# A nanobody against a mycobacterial helix-turn-helix protein

The target, a helix-turn-helix domain-containing protein from Mycobacteriaceae: MVTYERVWDALTTTPAEADELHARSQLLHALTSLVHTRGWSVEEAARHLHLTAVRTELLIAGDINAFSLDELRALDDLTRTPGG

The starting nanobody (VHH): QVQLVESGGGSVQPGESLRLSCQASGRISNLKVMAWYRQAPGKQRELVARIGKYGAENYGDSAWGRFTISRDNTRNTVYLQMTSLNVEDTAVYYCNGADRYGAIGYDGDGYWGRGTQVTVSS

The site comprises target helix residues V42, E43, A53, V54, E57, L58, I60 and A61, and loop residues G62 and D63. Numbering runs sequentially along each chain, and residues belong to the binder unless marked as the target's.

Initially, the CDR2 backbone from K53 to A56 hydrogen-bonds to target E57. Y54 lies against target V42, A53, V54 and E57 and hydrogen-bonds to target E43, while N58 bonds to target D63. From CDR3, Y101 meets target V42 and E57, and I104 rests on target A61.

All structures and outcomes here are computed, with no experiment behind them. Each step modifies the template, the best design so far.

## Step 1: G52F, K53R, E57R, D107G

G52 grazes target E57, to which the K53 backbone bonds. Binder E57 skims target L58 and D63, and D107 makes no lasting contact. Carrying these replacements, the modelled complex appears about as stable as the template, which is retained. The pose shifts: F52 settles against target E57 and A61, but N58 loses its bond to target D63. The two changes may offset each other.

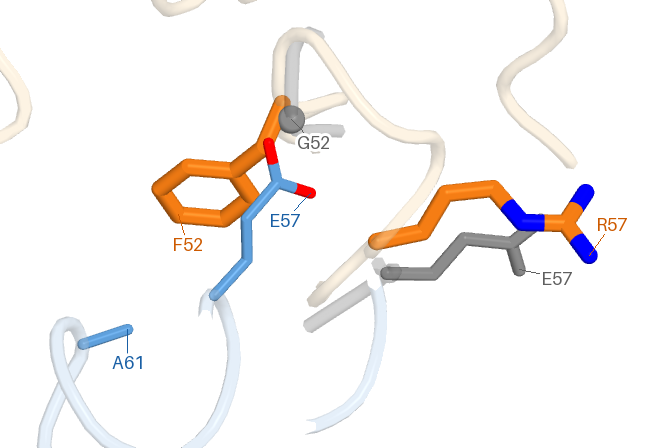
E57R and G52F beside target E57 and A61, with old side chains gray, new ones orange and target residues blue. Each close-up shows one of several predicted models, with close polar atoms joined by dashes; the discussion ignores those that don't recur across predictions.

## Step 2: Y59D, G105P

Neither Y59 in CDR2 nor G105 in CDR3 steadily touches the target. With both replacements in place, predicted binding is weaker than for the template. No reliable pose emerges, and the contacts do not explain the loss.

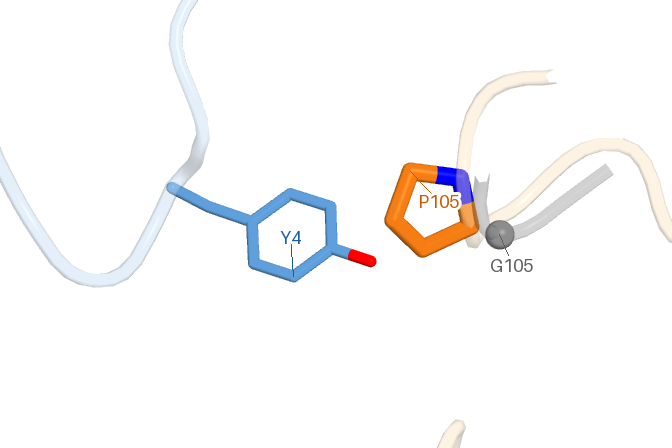
G105P overlaid on the template's pose, with target Y4.

## Step 3: A56K

A56 fits against target E57 and L58, its backbone bonding to the former. A56K is a predicted loss for binding. The variant cannot be placed confidently; lysine is probably too long for the space a methyl group fills.

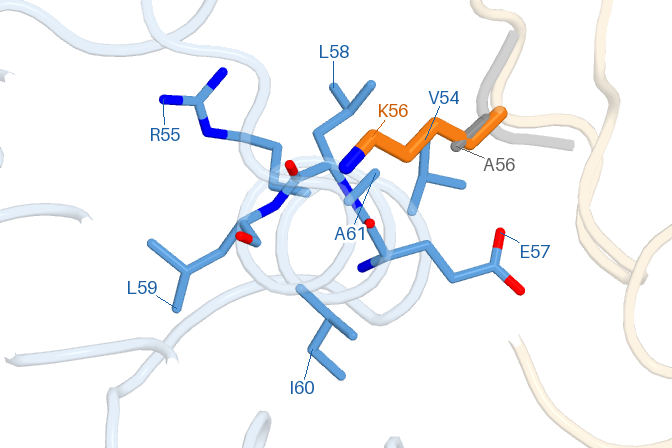
A56K overlaid on the template's pose, with target V54, E57 and L58.

## Step 4: Y54V, Y101W

Both tyrosines contact target V42, and each hydrogen-bonds to target glutamate. Carrying these replacements, the modelled complex appears less stable than the template, and its pose is uncertain. Neither valine nor tryptophan offers a hydroxyl to a carboxylate, though either change could be responsible.

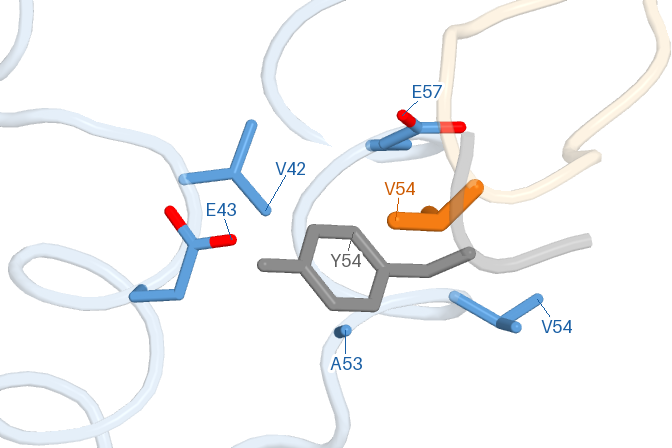
Y54V with target V42, E43, A53, V54 and E57.

## Step 5: A103P

A103, in CDR3, has no persistent target contact. A103P is a large predicted gain for binding, and the variant becomes the template. P103 only brushes target I60 and A61, which seems too little to explain the gain. Proline restricts backbone rotation and may hold the loop in a shape suited to binding.

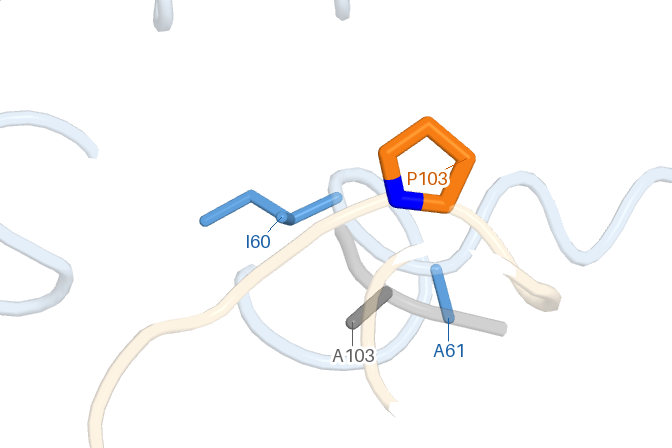
A103P near target I60 and A61, with the old binder overlaid on the new pose.

## Step 6: G52P, G102F, P103I, G105V

G52 grazes target E57, G102 and P103 brush target I60 and A61, and G105 lacks a steady partner. With these replacements in place, predicted binding is far weaker than for the template. No dependable pose results. Losing P103 is a plausible cause, although replacing three flexible glycines could also strain the loops.

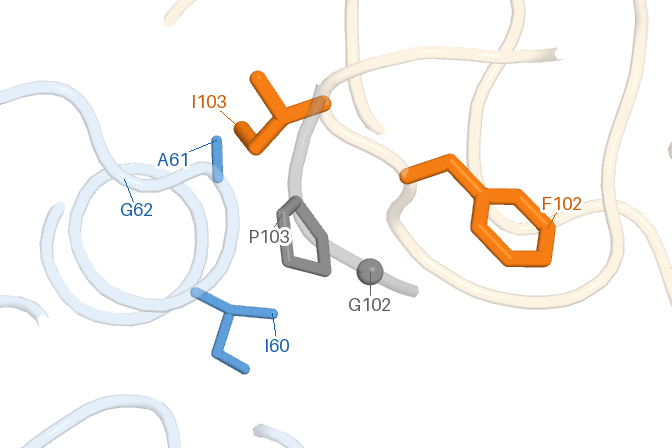
P103I and G102F overlaid on the template's pose, with target I60, A61 and G62.

## Step 7: K53E, G55L, E57T, G102F

K53 and G55 bond to target E57 through their backbones. Binder E57 skims target L58 and D63, and G102 skims target I60 and A61. The combination is a predicted gain for binding and becomes the template. The new residues make essentially the same contacts, leaving the gain unexplained. F102 evidently can be accommodated, despite its part in step 6.

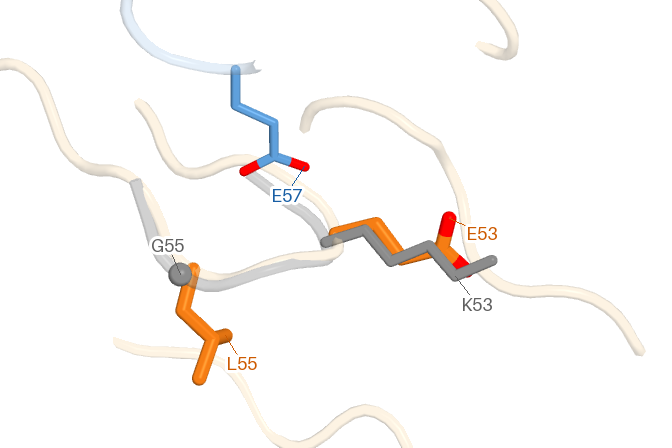
G55L and K53E with target E57.

## Step 8: G52K, Y54R, Y101R, F102D

Y54 and Y101 cover target V42 and E57, with Y101 also reaching target I60; G52 and F102 touch the site lightly. Carrying these replacements, the modelled complex appears far less stable than the template, and its geometry is unresolved. Positive charge might seem suited to an acidic site, but here it probably cannot substitute for aromatic packing.

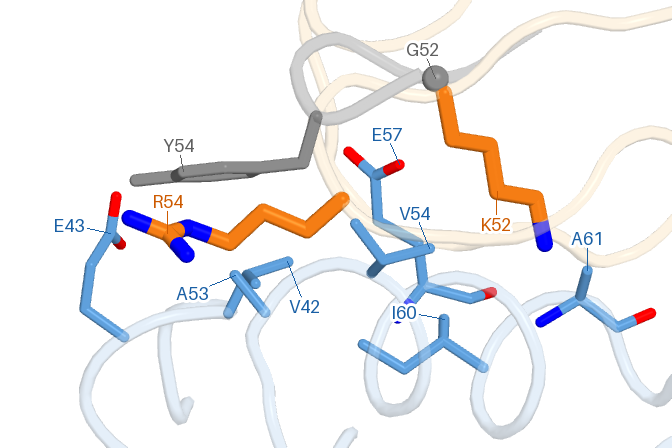
Y54R and G52K overlaid on the template's pose, with target V42, E43 and E57.

## Step 9: G52P, Y54Q, L55A, A56F

Y54, L55 and A56 all make backbone bonds to target E57, which G52 grazes; A56 also sits against target V54 and L58. With these replacements in place, predicted binding is far weaker than for the template. No clear pose emerges. Ring loss at 54, crowding at 56 or proline at 52 could each disturb this turn.

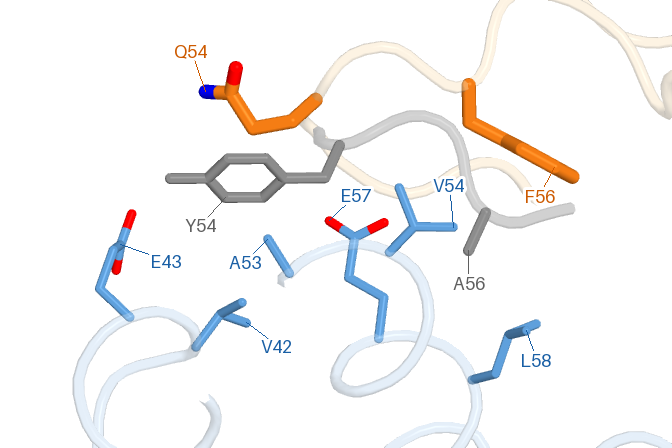
Y54Q and A56F overlaid on the template's pose, with target E43, V54, E57 and L58.

## Step 10: K32R

K32, in CDR1, just reaches target E57. K32R is a large predicted loss for binding. R32 forms a salt bridge with target E43, so the contacts offer no obvious explanation. That glutamate is also a partner of Y54, and competition for it is one possibility.

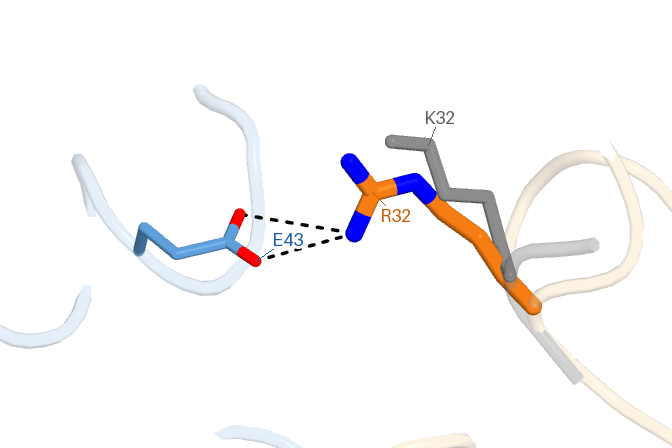
K32R with target E43.

## Step 11: K32N, G52L, Y101W, F102W

Y101 lies against target V42, E57 and I60 and hydrogen-bonds to the glutamate; the other three make marginal contacts. Carrying these replacements, the modelled complex appears far less stable than the template. Its pose is unreliable. As in step 4, tryptophan may fit poorly at 101, but its effect is not isolated.

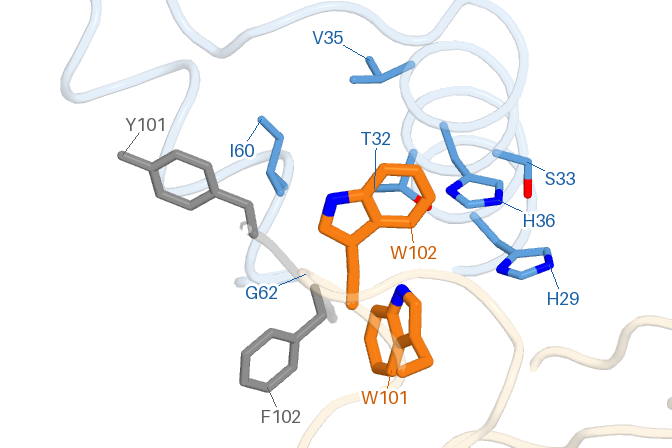
F102W and Y101W with target H29, T32, H36 and I60.

## Step 12: G52L, Y101Q

G52 grazes target E57, while Y101 both covers it and bonds to it. With these replacements in place, predicted binding is far weaker than for the template, and no settled pose appears. Glutamine can donate hydrogen bonds but lacks a ring to cover target V42 and I60, a plausible deficit, though L52 may contribute.

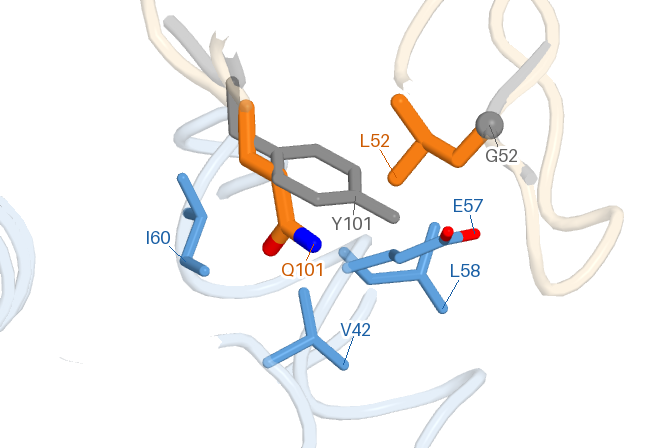
Y101Q and G52L overlaid on the template's pose, with target V42, E57, L58 and I60.

## Step 13: G52S, N58E, Y101W, I104L

G52 and Y101 adjoin target E57, N58 bonds to target D63, and I104 holds target A61 through packing and a backbone-to-backbone hydrogen bond. The set is a large predicted loss for binding, with no trustworthy pose. Besides the missing tyrosine, repulsion between E58 and target D63 is a possible cause.

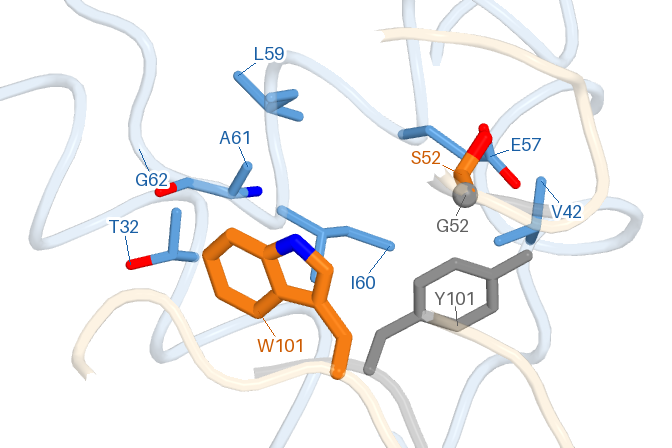
Y101W and G52S overlaid on the template's pose, with target V42, E57, I60 and A61.

## Step 14: A56G

A56 nestles against target V54, E57 and L58. Carrying A56G, the modelled complex appears less stable than the template. G56 keeps the backbone bond to target E57 but loses the packing. Together with step 3, this suggests a space that rewards a methyl group and admits little more.

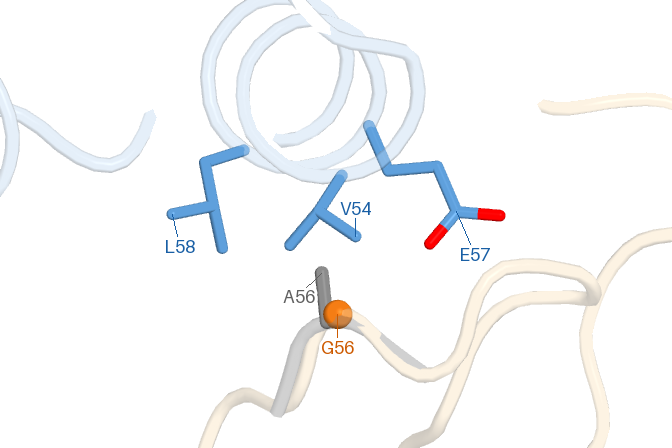
A56G with target V54, E57 and L58.

## Step 15: N58Q, F102Y

N58 hydrogen-bonds to target D63, and F102 brushes target I60 and A61. With both replacements in place, predicted binding is stronger than for the template, and the variant takes over that role. Q58 and Y102 preserve those contacts. The longer amide may reach the aspartate more comfortably, or the hydroxyl may suit an exposed ring; the effects cannot be separated.

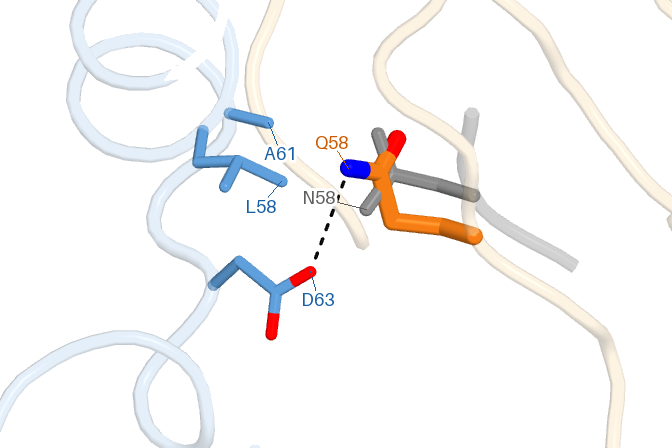
N58Q with target L58, A61 and D63.

## Step 16: E53I, Y54R, P103T, Y106L

E53 and Y54 bond to target E57 through their backbones, and Y54 also engages target E43. P103 skims target I60 and A61, while Y106 has no regular contact. The set is a large predicted loss for binding and leaves the pose undefined. Removing the Y54 ring or the proline could account for this.

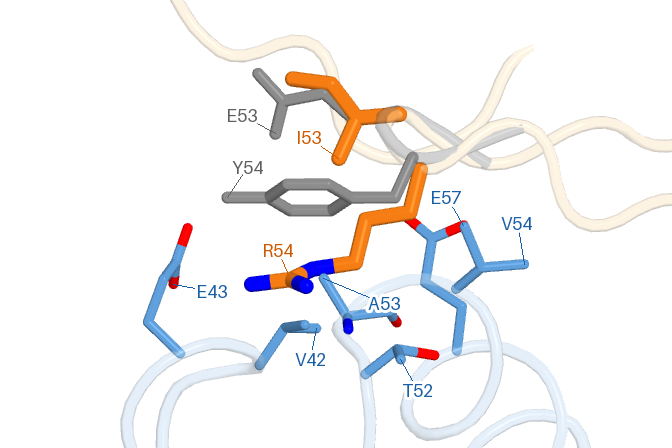
Y54R and E53I overlaid on the template's pose, with target V42, E43, V54 and E57.

## Step 17: E53I, Y101Q, Y102F, Y106R

The E53 backbone and Y101 bond to target E57, Y102 brushes target I60 and A61, and Y106 lacks a steady partner. Carrying these replacements, the modelled complex appears far less stable than the template and has no convincing pose. Y101Q, shared with step 12, is a likely but unproven cause.

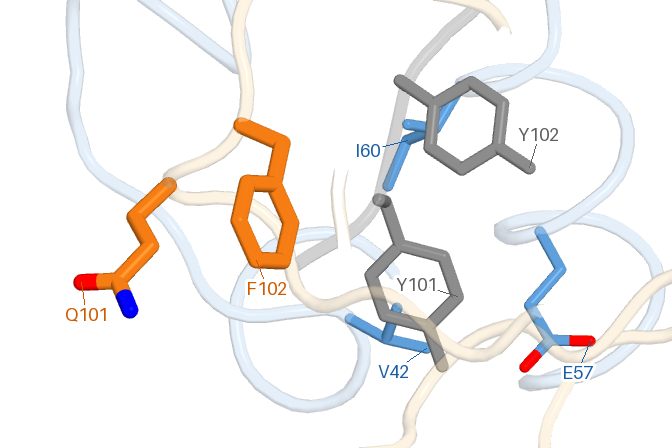
Y101Q and Y102F overlaid on the template's pose, with target V42, E57 and I60.

## Step 18: G52R, E53K

G52 lightly touches target E57, to which the E53 backbone bonds. With these replacements in place, predicted binding is far weaker than for the template, and placement is uncertain. Lysine at 53 supports the starting pose, so arginine at 52 is the likelier disruption. Size alone is an insufficient explanation, since step 1 accommodates phenylalanine there.

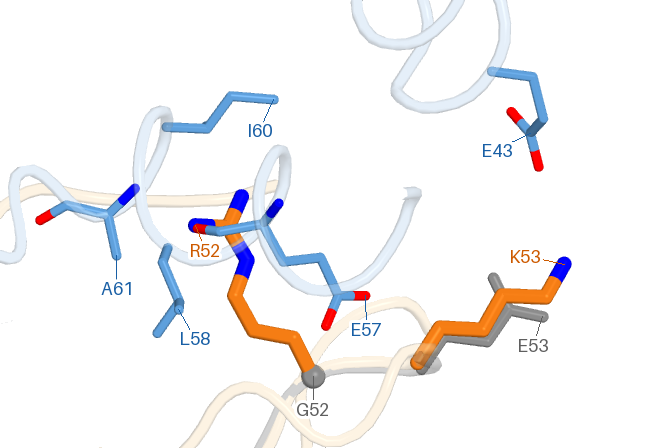
G52R and E53K overlaid on the template's pose, with target E43, E57 and A61.

## The design with K53E, G55L, E57T, N58Q, G102Y and A103P

The best design overall comes from step 15: QVQLVESGGGSVQPGESLRLSCQASGRISNLKVMAWYRQAPGKQRELVARIGEYLATQYGDSAWGRFTISRDNTRNTVYLQMTSLNVEDTAVYYCNGADRYYPIGYDGDGYWGRGTQVTVSS

It accumulates the replacements of steps 5, 7 and 15. Its predicted binding is far better than the starting nanobody's, and its interface is modelled with moderate confidence.

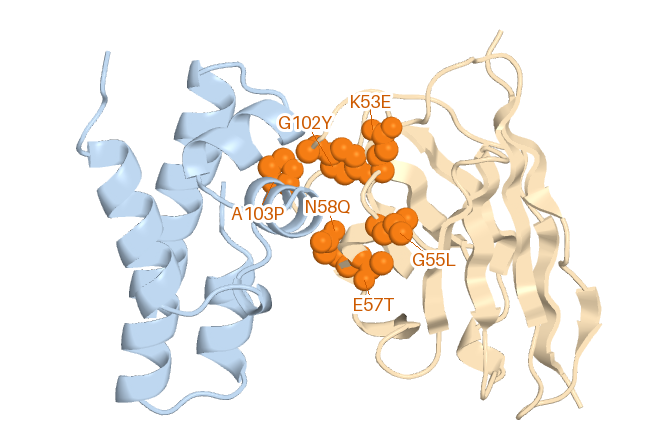
The final complex, with the target pale blue, the binder pale orange and side chains that differ from the start as orange spheres.

## What this target wants

The predictions favor a binder that surrounds target E57 with hydrogen bonds from Y101 and the backbone of residues 53 to 56. Tyrosines at 54 and 101 combine nonpolar packing around target V42 with bonds to target glutamates. Every variant lacking either fares worse, although neither is replaced alone.

Around this core, the models favor alanine at 56, an amide at 58 facing target D63, and proline at 103, the one replacement that gives a large gain by itself. I104 supplies nonpolar packing on target A61. Positions 53 and 55, which bind through the backbone, allow some variety, and 102 accepts phenylalanine or tyrosine.

The predictions discourage lysine or glycine at 56, arginine at 32, and trading the central rings for positive charges. Glycine remains the safest choice at 52. Even on this acidic surface, an added salt bridge does not ensure better predicted binding.